# Side-chain replacements in an antibody Fv against a Bacillus DUF2187 protein

The target is a DUF2187 domain-containing protein from Bacillus, and the sequence used here may be just one domain of it. Its site combines strands bearing nonpolar and polar side chains with neighbouring helices and loops.

Target sequence: MLDDVVQFCYRKNPSIVLTGYVVSVLENTVIVDISNMQHSLDKDIAIRQVVRHGKYTKVSNEKMKQEEQMCTFSM

Starting antibody Fv: VH: EVQLVQSGAEVKKPGSSVKVSCKASGYTFTNYNMHWVRQAPGQGLEWIGEIAILYDKTNYNQKFKDRATLTVDKSTSTAYMELSSLRSEDTAVYYCAREPIRAGFLLGLNIWGQGTLVTVSS VL: DIQMTQSPSSVSASVGDRVTITCKASQGNIKNLAWYQQKPGKSPKLLIYAGNNLASGVPSRFSDSGSGTDFTLTISSLQPEDFATYFCQQTFSLPLTFGGGTKVEIK

A model of the two together, with the target as the first chain:
Amino acid sequence: MLDDVVQFCYRKNPSIVLTGYVVSVLENTVIVDISNMQHSLDKDIAIRQVVRHGKYTKVSNEKMKQEEQMCTFSM
Amino acid sequence: EVQLVQSGAEVKKPGSSVKVSCKASGYTFTNYNMHWVRQAPGQGLEWIGEIAILYDKTNYNQKFKDRATLTVDKSTSTAYMELSSLRSEDTAVYYCAREPIRAGFLLGLNIWGQGTLVTVSS
Amino acid sequence: DIQMTQSPSSVSASVGDRVTITCKASQGNIKNLAWYQQKPGKSPKLLIYAGNNLASGVPSRFSDSGSGTDFTLTISSLQPEDFATYFCQQTFSLPLTFGGGTKVEIK
Repeated sequence: MLDDVVQFCYRKNPSIVLTGYVVSVLENTVIVDISNMQHSLDKDIAIRQVVRHGKYTKVSNEKMKQEEQMCTFSM
Repeated sequence: EVQLVQSGAEVKKPGSSVKVSCKASGYTFTNYNMHWVRQAPGQGLEWIGEIAILYDKTNYNQKFKDRATLTVDKSTSTAYMELSSLRSEDTAVYYCAREPIRAGFLLGLNIWGQGTLVTVSS
Repeated sequence: DIQMTQSPSSVSASVGDRVTITCKASQGNIKNLAWYQQKPGKSPKLLIYAGNNLASGVPSRFSDSGSGTDFTLTISSLQPEDFATYFCQQTFSLPLTFGGGTKVEIK
């Protein structure tokens, strides 16, 4: 929900994992702010990302999950 | 077990360089940013820089930009911090530290190396 | 750069006391603050990140509060193992910066 940390695959390059805060929840999508990780990325990735429901995973800050599999093309 | 193991203590002369290693184990090395932080004796913590290994991007604290070099060897899962033109005020414990969430989401540093004392004296 | 001003620089307290430590950011609308514990001769240990997330293995007596520029770490009932120095860290922008530290001494 709002303020949750979520991970998802970048639409234009699914090999890139994006992480951010949910800043808006819409009927079919969420808007995610990825500014906290922008320092690690190329400048051409927008800091506000629109992600469909079912295409993101809530991150527990206590768990060290293997995110490599999240962005395989099996999604 | 997730661990960061650093190289041993060093004694250096002013004007020389030091290269500290940080061997990572127990996790996928390339998935997490590596940070370097130092602590002078009896003092607080100072961020030197980071390397986003997955994306091959390095960010330095401007204070160290001209003297610090952060590199990695992916084949050995080892990060390196080199500091040149050493001065007495560079005497400190140098730490490597890892972020808790993949791909450099800035939340804090949850895994720390044991520290490497670098002493710069005449 | 964002300066973090931490107070007090030291505090003496007894086992069972409530201890509070404050950090003030020099600028910004800070959303993320991390807190660390450091015992003598040891590496810093992450206690809290993102304002309300306890790091793995951190007891529930540790909490934080605040937003914007003013933040507080609270130890609700000080234990003997809590003798340490505590640091805040802003994670809002680079360069990452830390507070100057607060040494908690057991009476």

Numbering runs sequentially along each chain, without an antibody numbering scheme. All structures and binding outcomes here come from computational prediction, not measurement. Each round modifies the working design, the best so far, and its replacements carry forward only if they improve on it.

## Round 1: light-chain N53T

Light-chain Asn53, in CDR-L2, has no consistent contact with the target. Threonine here is predicted to weaken binding. The variant cannot be placed reliably on the target, and the contacts do not explain the loss.

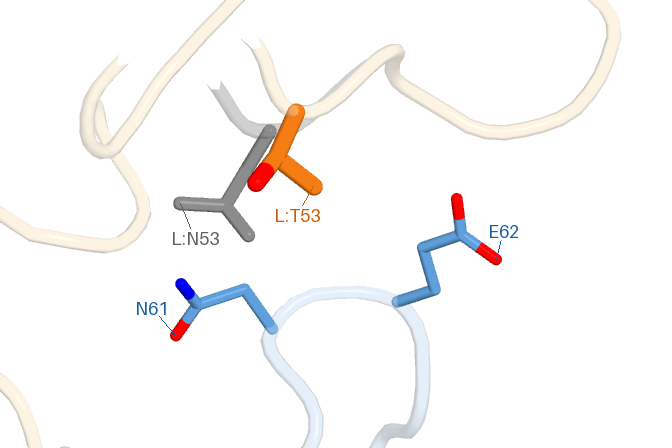
Light-chain N53T overlaid on the earlier pose near target Asn61 and Glu62, with the old side chain gray, the new one orange and target residues blue. Here and below, any dashes link polar atoms that lie close in one sampled model; the text follows the consensus of the predictions, so the two can differ.

## Round 2: heavy-chain N31H and G104S

Heavy-chain Asn31 in CDR-H1 grazes target Glu68, while Gly104 in CDR-H3 brushes target Asn36, Met37, His39 and Ser40. The pair is predicted to be neutral. His31 finds no lasting partner, and Ser104 rests against target Thr19, so a small side chain seems to fit at 104.

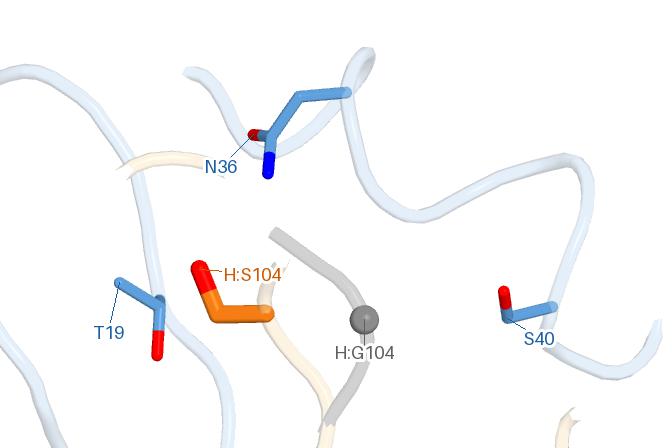
Heavy-chain G104S with target Thr19, Asn36 and Ser40.

## Round 3: heavy-chain K57T

Heavy-chain Lys57 in CDR-H2 hydrogen-bonds to the backbone of target His39 and Leu41 and lies against His39 and Ser40. Threonine leaves predicted binding about the same. The shorter residue keeps none of these contacts, suggesting that they contribute little, perhaps because water serves that backbone equally well.

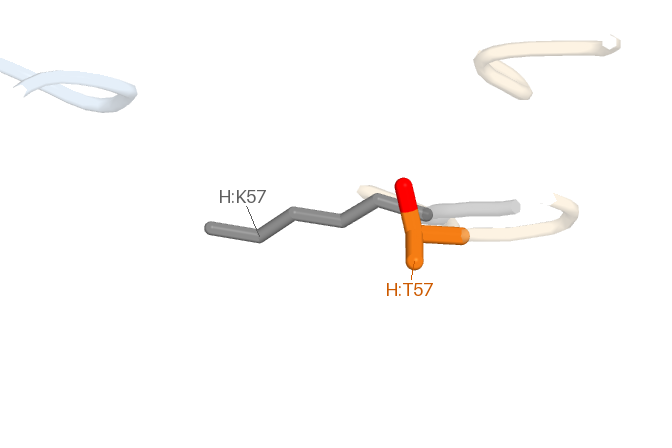
Heavy-chain K57T, with the old binder overlaid on the new pose and no target residue near enough to draw.

## Round 4: heavy-chain F105N and N110D

In CDR-H3, heavy-chain Phe105 covers target Val5, Thr19, Gly20, Tyr21 and Asn36, while heavy-chain Asn110 just reaches target Met64. This variant underperforms in silico and has no dependable docking position. Taking an aromatic ring off a largely nonpolar patch is a plausible cause, though the added negative charge may also matter.

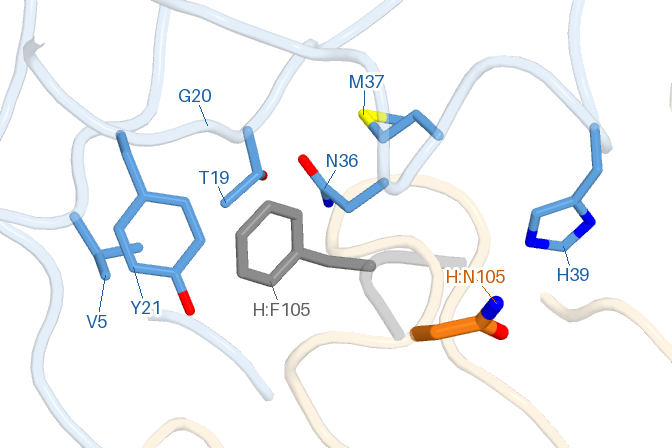
Heavy-chain F105N with target residues including Val5, Thr19, Tyr21 and Asn36.

## Round 5: heavy-chain L106H

Heavy-chain Leu106 in CDR-H3 leans on target His39, and its backbone hydrogen-bonds to target Asn36. The histidine variant is predicted to bind worse. Its placement is uncertain, but a flat, polar ring may be a poor substitute for leucine's aliphatic packing.

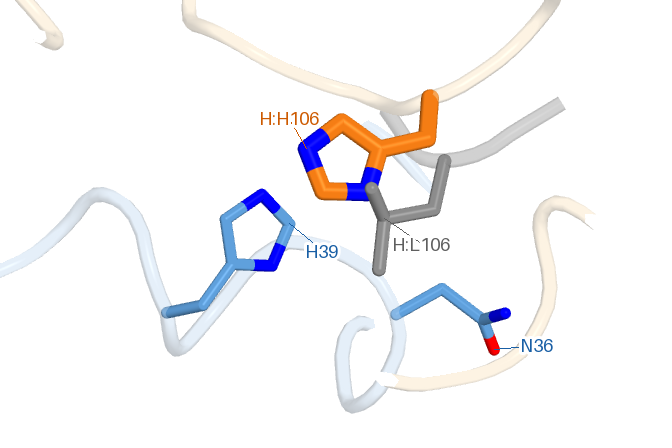
Heavy-chain L106H with target Asn36 and His39.

## Round 6: heavy-chain L106D

The same leucine, beside target Asn36 and His39, now becomes aspartate. This is predicted to be strongly deleterious, and no convincing complex emerges. A carboxylate is costly to remove from water, so this result and the histidine one both suggest a position that prefers a nonpolar side chain.

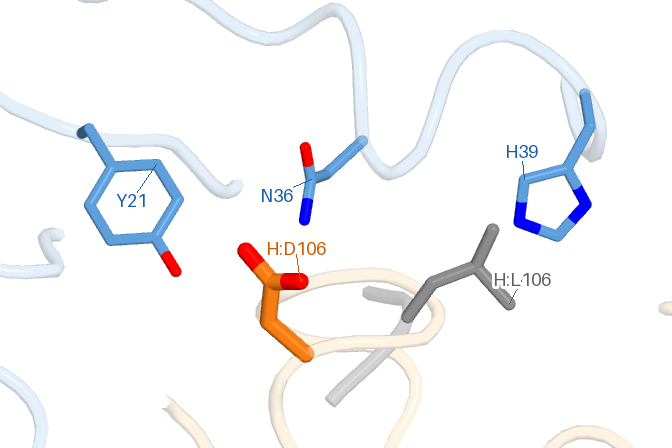
Heavy-chain L106D overlaid on the earlier pose, with target Tyr21, Asn36 and His39.

## Round 7: heavy-chain N33D

Heavy-chain Asn33 in CDR-H1 hydrogen-bonds to target Ser40. Aspartate is predicted to be neutral. The bond persists amid small packing changes elsewhere, probably because both side chains offer the serine an oxygen at similar reach.

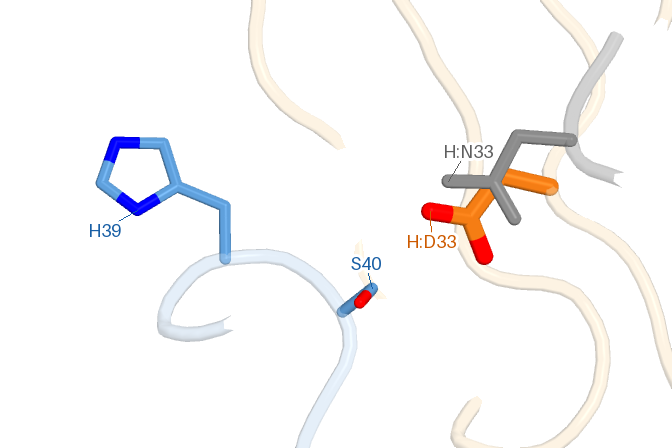
Heavy-chain N33D with target His39 and Ser40.

## Round 8: heavy-chain P100F and R102Y

In CDR-H3, heavy-chain Pro100 sits against target Met64. Heavy-chain Arg102 lies along target Val17, Glu67 and Glu68 and hydrogen-bonds to the Glu67 backbone. Replacing both is predicted to weaken binding greatly, leaving no trustworthy arrangement to inspect. Losing proline's constraint while adding two bulky rings may distort the loop, but neither replacement is tested alone.

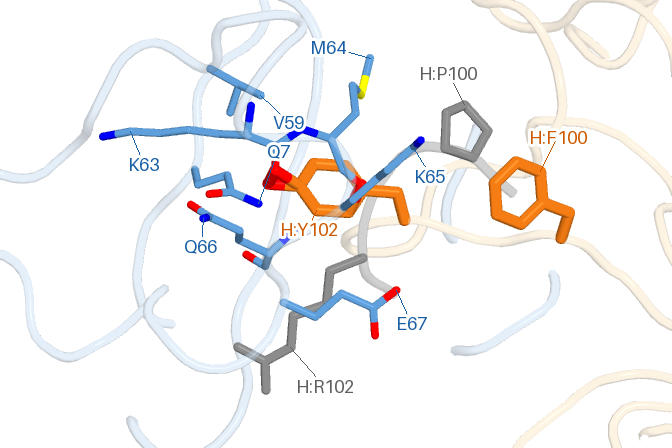
Heavy-chain P100F and R102Y with target residues including Gln7, Val59, Met64 and Glu67.

## Round 9: heavy-chain N31Q and R102G

Heavy-chain Asn31 only skims target Glu68, whereas heavy-chain Arg102 engages target Val17, Glu67 and Glu68. In silico, the variant roughly matches the working design.

The binder shifts: Gln31 grazes target Met70, and the backbones of heavy-chain Gly102 and Gly104 hydrogen-bond to target Thr19 and Asn36, respectively. These gains may offset the missing arginine and the loss of hydrogen bonds to target His39 and Ser40.

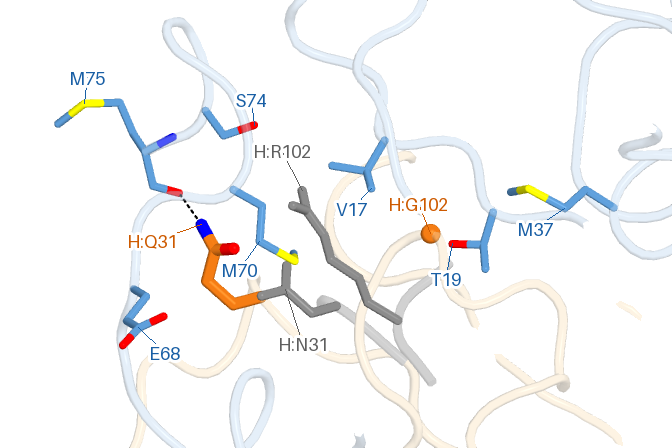
Heavy-chain N31Q and R102G with target residues including Val17, Thr19, Glu68 and Met70.

## Round 10: heavy-chain Y55F and L107P

Heavy-chain Tyr55 in CDR-H2 nestles against target Ile16, Ser40 and Leu41 and hydrogen-bonds to the Val17 backbone. Heavy-chain Leu107 in CDR-H3 makes glancing contact with target Tyr21. The variant is predicted to bind much worse, and its position is unresolved. Phenylalanine lacks the bonding hydroxyl, and proline could bend CDR-H3 beside its contact residues; either or both may be responsible.

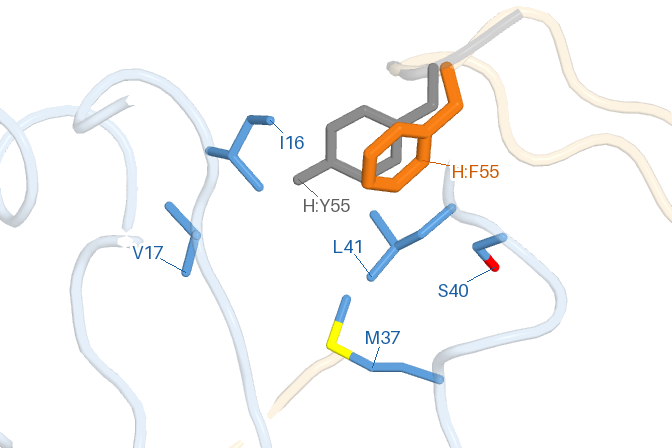
Heavy-chain Y55F overlaid on the earlier pose, with target residues including Ile16, Val17, Ser40 and Leu41.

## Round 11: heavy-chain R102F

Heavy-chain Arg102, against target Val17, Glu67 and Glu68, is now replaced alone. Predicted binding is essentially unchanged. Phe102 keeps the Val17 contact and bonds through its backbone to target Thr19, as the binder shifts and trades contacts much as in round 9. The arginine appears dispensable here, which hints that P100F was the more damaging half of round 8.

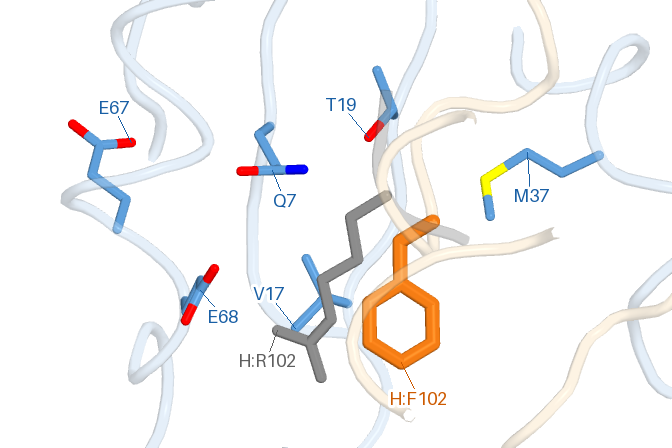
Heavy-chain R102F with target residues including Val17, Thr19, Glu67 and Glu68.

## Round 12: heavy-chain G104K

Heavy-chain Gly104 lies just within reach of target Asn36, Met37, His39 and Ser40. Lysine is predicted to be deleterious, with no well-defined complex. Since serine is tolerated in round 2, the likely problem is fitting a long, charged side chain into limited space.

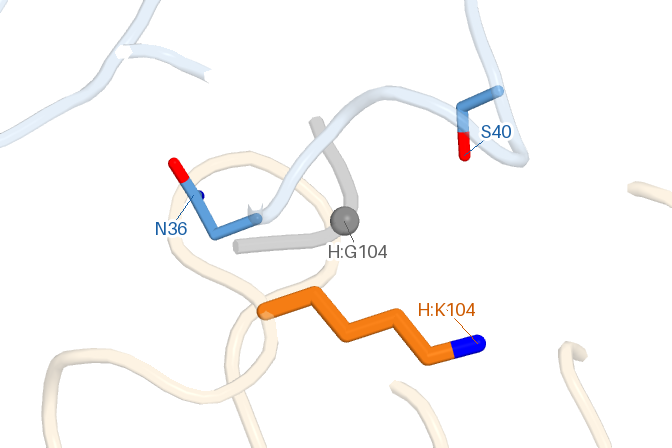
Heavy-chain G104K with target Asn36 and Ser40.

## Round 13: heavy-chain E50Y

Heavy-chain Glu50 in CDR-H2 touches target His39 and hydrogen-bonds to it. Tyrosine is predicted to be neutral. It packs against and bonds to target Ser40 instead, apparently an even exchange. The starting sequence remains the working design.

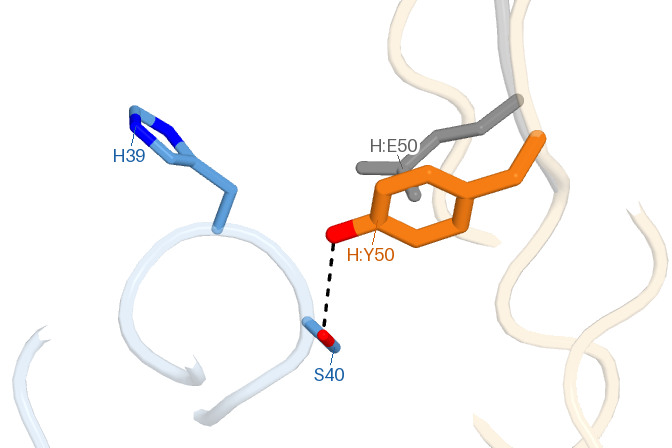
Heavy-chain E50Y with target His39 and Ser40.

## Round 14: heavy-chain T58I and N110A

Heavy-chain Thr58 in CDR-H2 has no regular target partner, and heavy-chain Asn110 only brushes target Met64. The variant outperforms the working design in silico, so both replacements carry forward.

Neither new residue holds a target contact. Instead, heavy-chain Tyr32 gains a hydrogen bond to target Glu67, and heavy-chain Ile101 settles against target Met64 and Glu67, while heavy-chain Glu50 loses its bond to target His39. The benefit looks indirect, perhaps through how the loops sit, and cannot be assigned to either replacement.

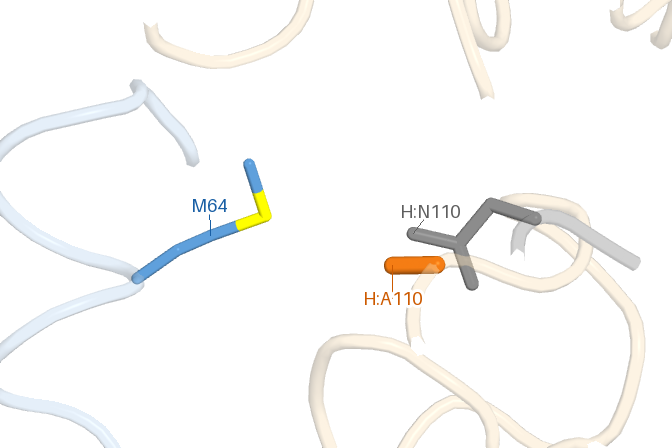
Heavy-chain N110A with target Met64.

## Round 15: light-chain Y49H

Light-chain Tyr49, a framework residue, rests on target Met64 in the new working design. Histidine is predicted to strengthen binding and is kept.

His49 retains that contact and adds a hydrogen bond to target Asn61. Heavy-chain Tyr32 and Ile101 also gain packing against target Glu68 and Gln7, respectively. The smaller ring probably places a nitrogen within bonding distance of the asparagine while still covering the methionine.

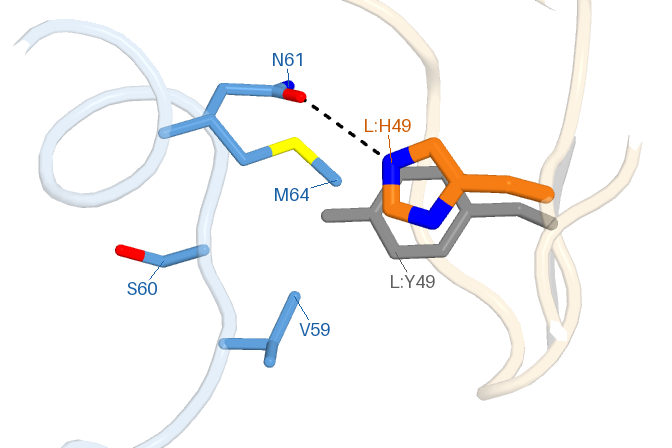
Light-chain Y49H with target Val59, Ser60, Asn61 and Met64.

## Round 16: heavy-chain I101F

Heavy-chain Ile101 in CDR-H3 now fits among target Gln7, Val59, Met64 and Glu67. Phenylalanine underperforms by a wide margin in silico and is dropped.

The ring touches the same residues, but heavy-chain Thr28 loses its hydrogen bonds to target Glu68, and the heavy-chain Arg102 backbone releases target Thr19. CDR-H2 gains contacts with target Ile16 and His39 without making up the difference. The extra bulk may lever the binder away from a better seating.

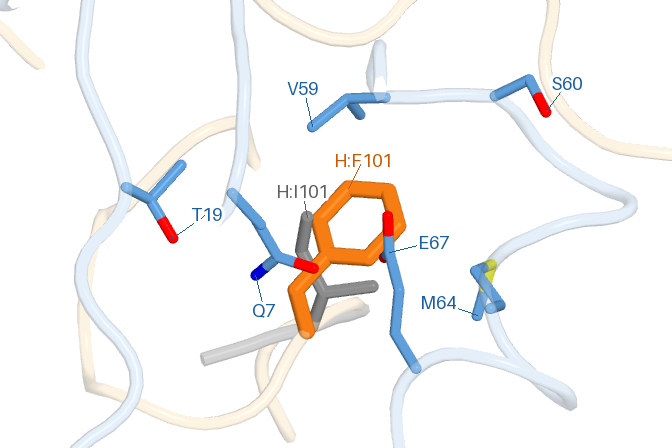
Heavy-chain I101F with target residues including Gln7, Val59, Met64 and Glu67.

## Round 17: heavy-chain Y32Q and L106R

Heavy-chain Tyr32 in CDR-H1 lies against target Glu67 and Glu68, hydrogen-bonding to the former. Heavy-chain Leu106 now covers target Val5, Tyr21 and Asn36. Together the replacements are predicted to be highly deleterious, and neither is kept.

Gln32 scarcely reaches target Glu67, which also loses contacts with heavy-chain Ile101 and Arg102. Arg106 hydrogen-bonds to target Asn36 and Ser40, while heavy-chain Phe105 moves onto the strands. The new bonds seem not to repay the lost packing, consistent with the other polar replacements at 106, although Y32Q may share the blame.

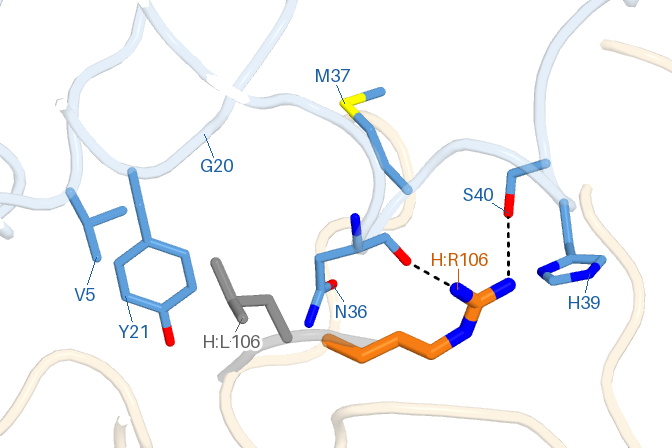
Heavy-chain L106R with target residues including Val5, Tyr21, Asn36 and Ser40.

## The resulting design: heavy-chain T58I and N110A, light-chain Y49H

The best design overall comes from round 15. It is predicted to bind far better than the start, with moderate confidence in its modelled interface.

Final sequence: VH: EVQLVQSGAEVKKPGSSVKVSCKASGYTFTNYNMHWVRQAPGQGLEWIGEIAILYDKINYNQKFKDRATLTVDKSTSTAYMELSSLRSEDTAVYYCAREPIRAGFLLGLAIWGQGTLVTVSS VL: DIQMTQSPSSVSASVGDRVTITCKASQGNIKNLAWYQQKPGKSPKLLIHAGNNLASGVPSRFSDSGSGTDFTLTISSLQPEDFATYFCQQTFSLPLTFGGGTKVEIK

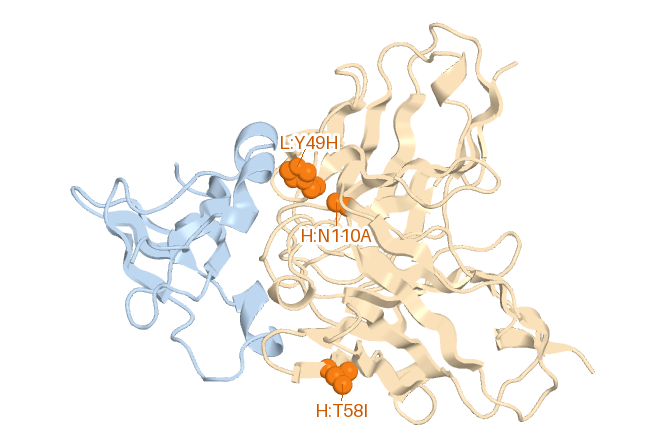
The whole final complex, with the target pale blue, the binder pale orange and side chains that differ from the start as orange spheres.

## What this target wants from a binder

The predictions favor a largely nonpolar heavy-chain CDR-H3: Pro100 against target Met64, isoleucine at 101 beside target Val59 and Met64, Phe105 against target Asn36, and leucine at 106 over target Val5 and Tyr21. They favor a small residue at heavy-chain 104, while heavy-chain 50, 57 and 102 tolerate some change, at least in the starting design.

Around this core they favor hydrogen-bonding side chains. Heavy-chain Thr28, Tyr32 and Asn33 meet target Glu68, Glu67 and Ser40, respectively. Light-chain Asn32 and His49 bond to target Tyr21 and Asn61, and light-chain Lys31 forms a salt bridge with target Asp3. Of these, only His49 has a predicted benefit isolated by a single replacement.

In the heavy chain, the predictions argue against a bulky ring at 101, a long charged residue at 104, and polar or charged residues at 106. More tentatively, since the evidence comes from paired replacements, they favor leaving heavy-chain Tyr32, Tyr55, Pro100 and Phe105 intact and keeping proline out of 107.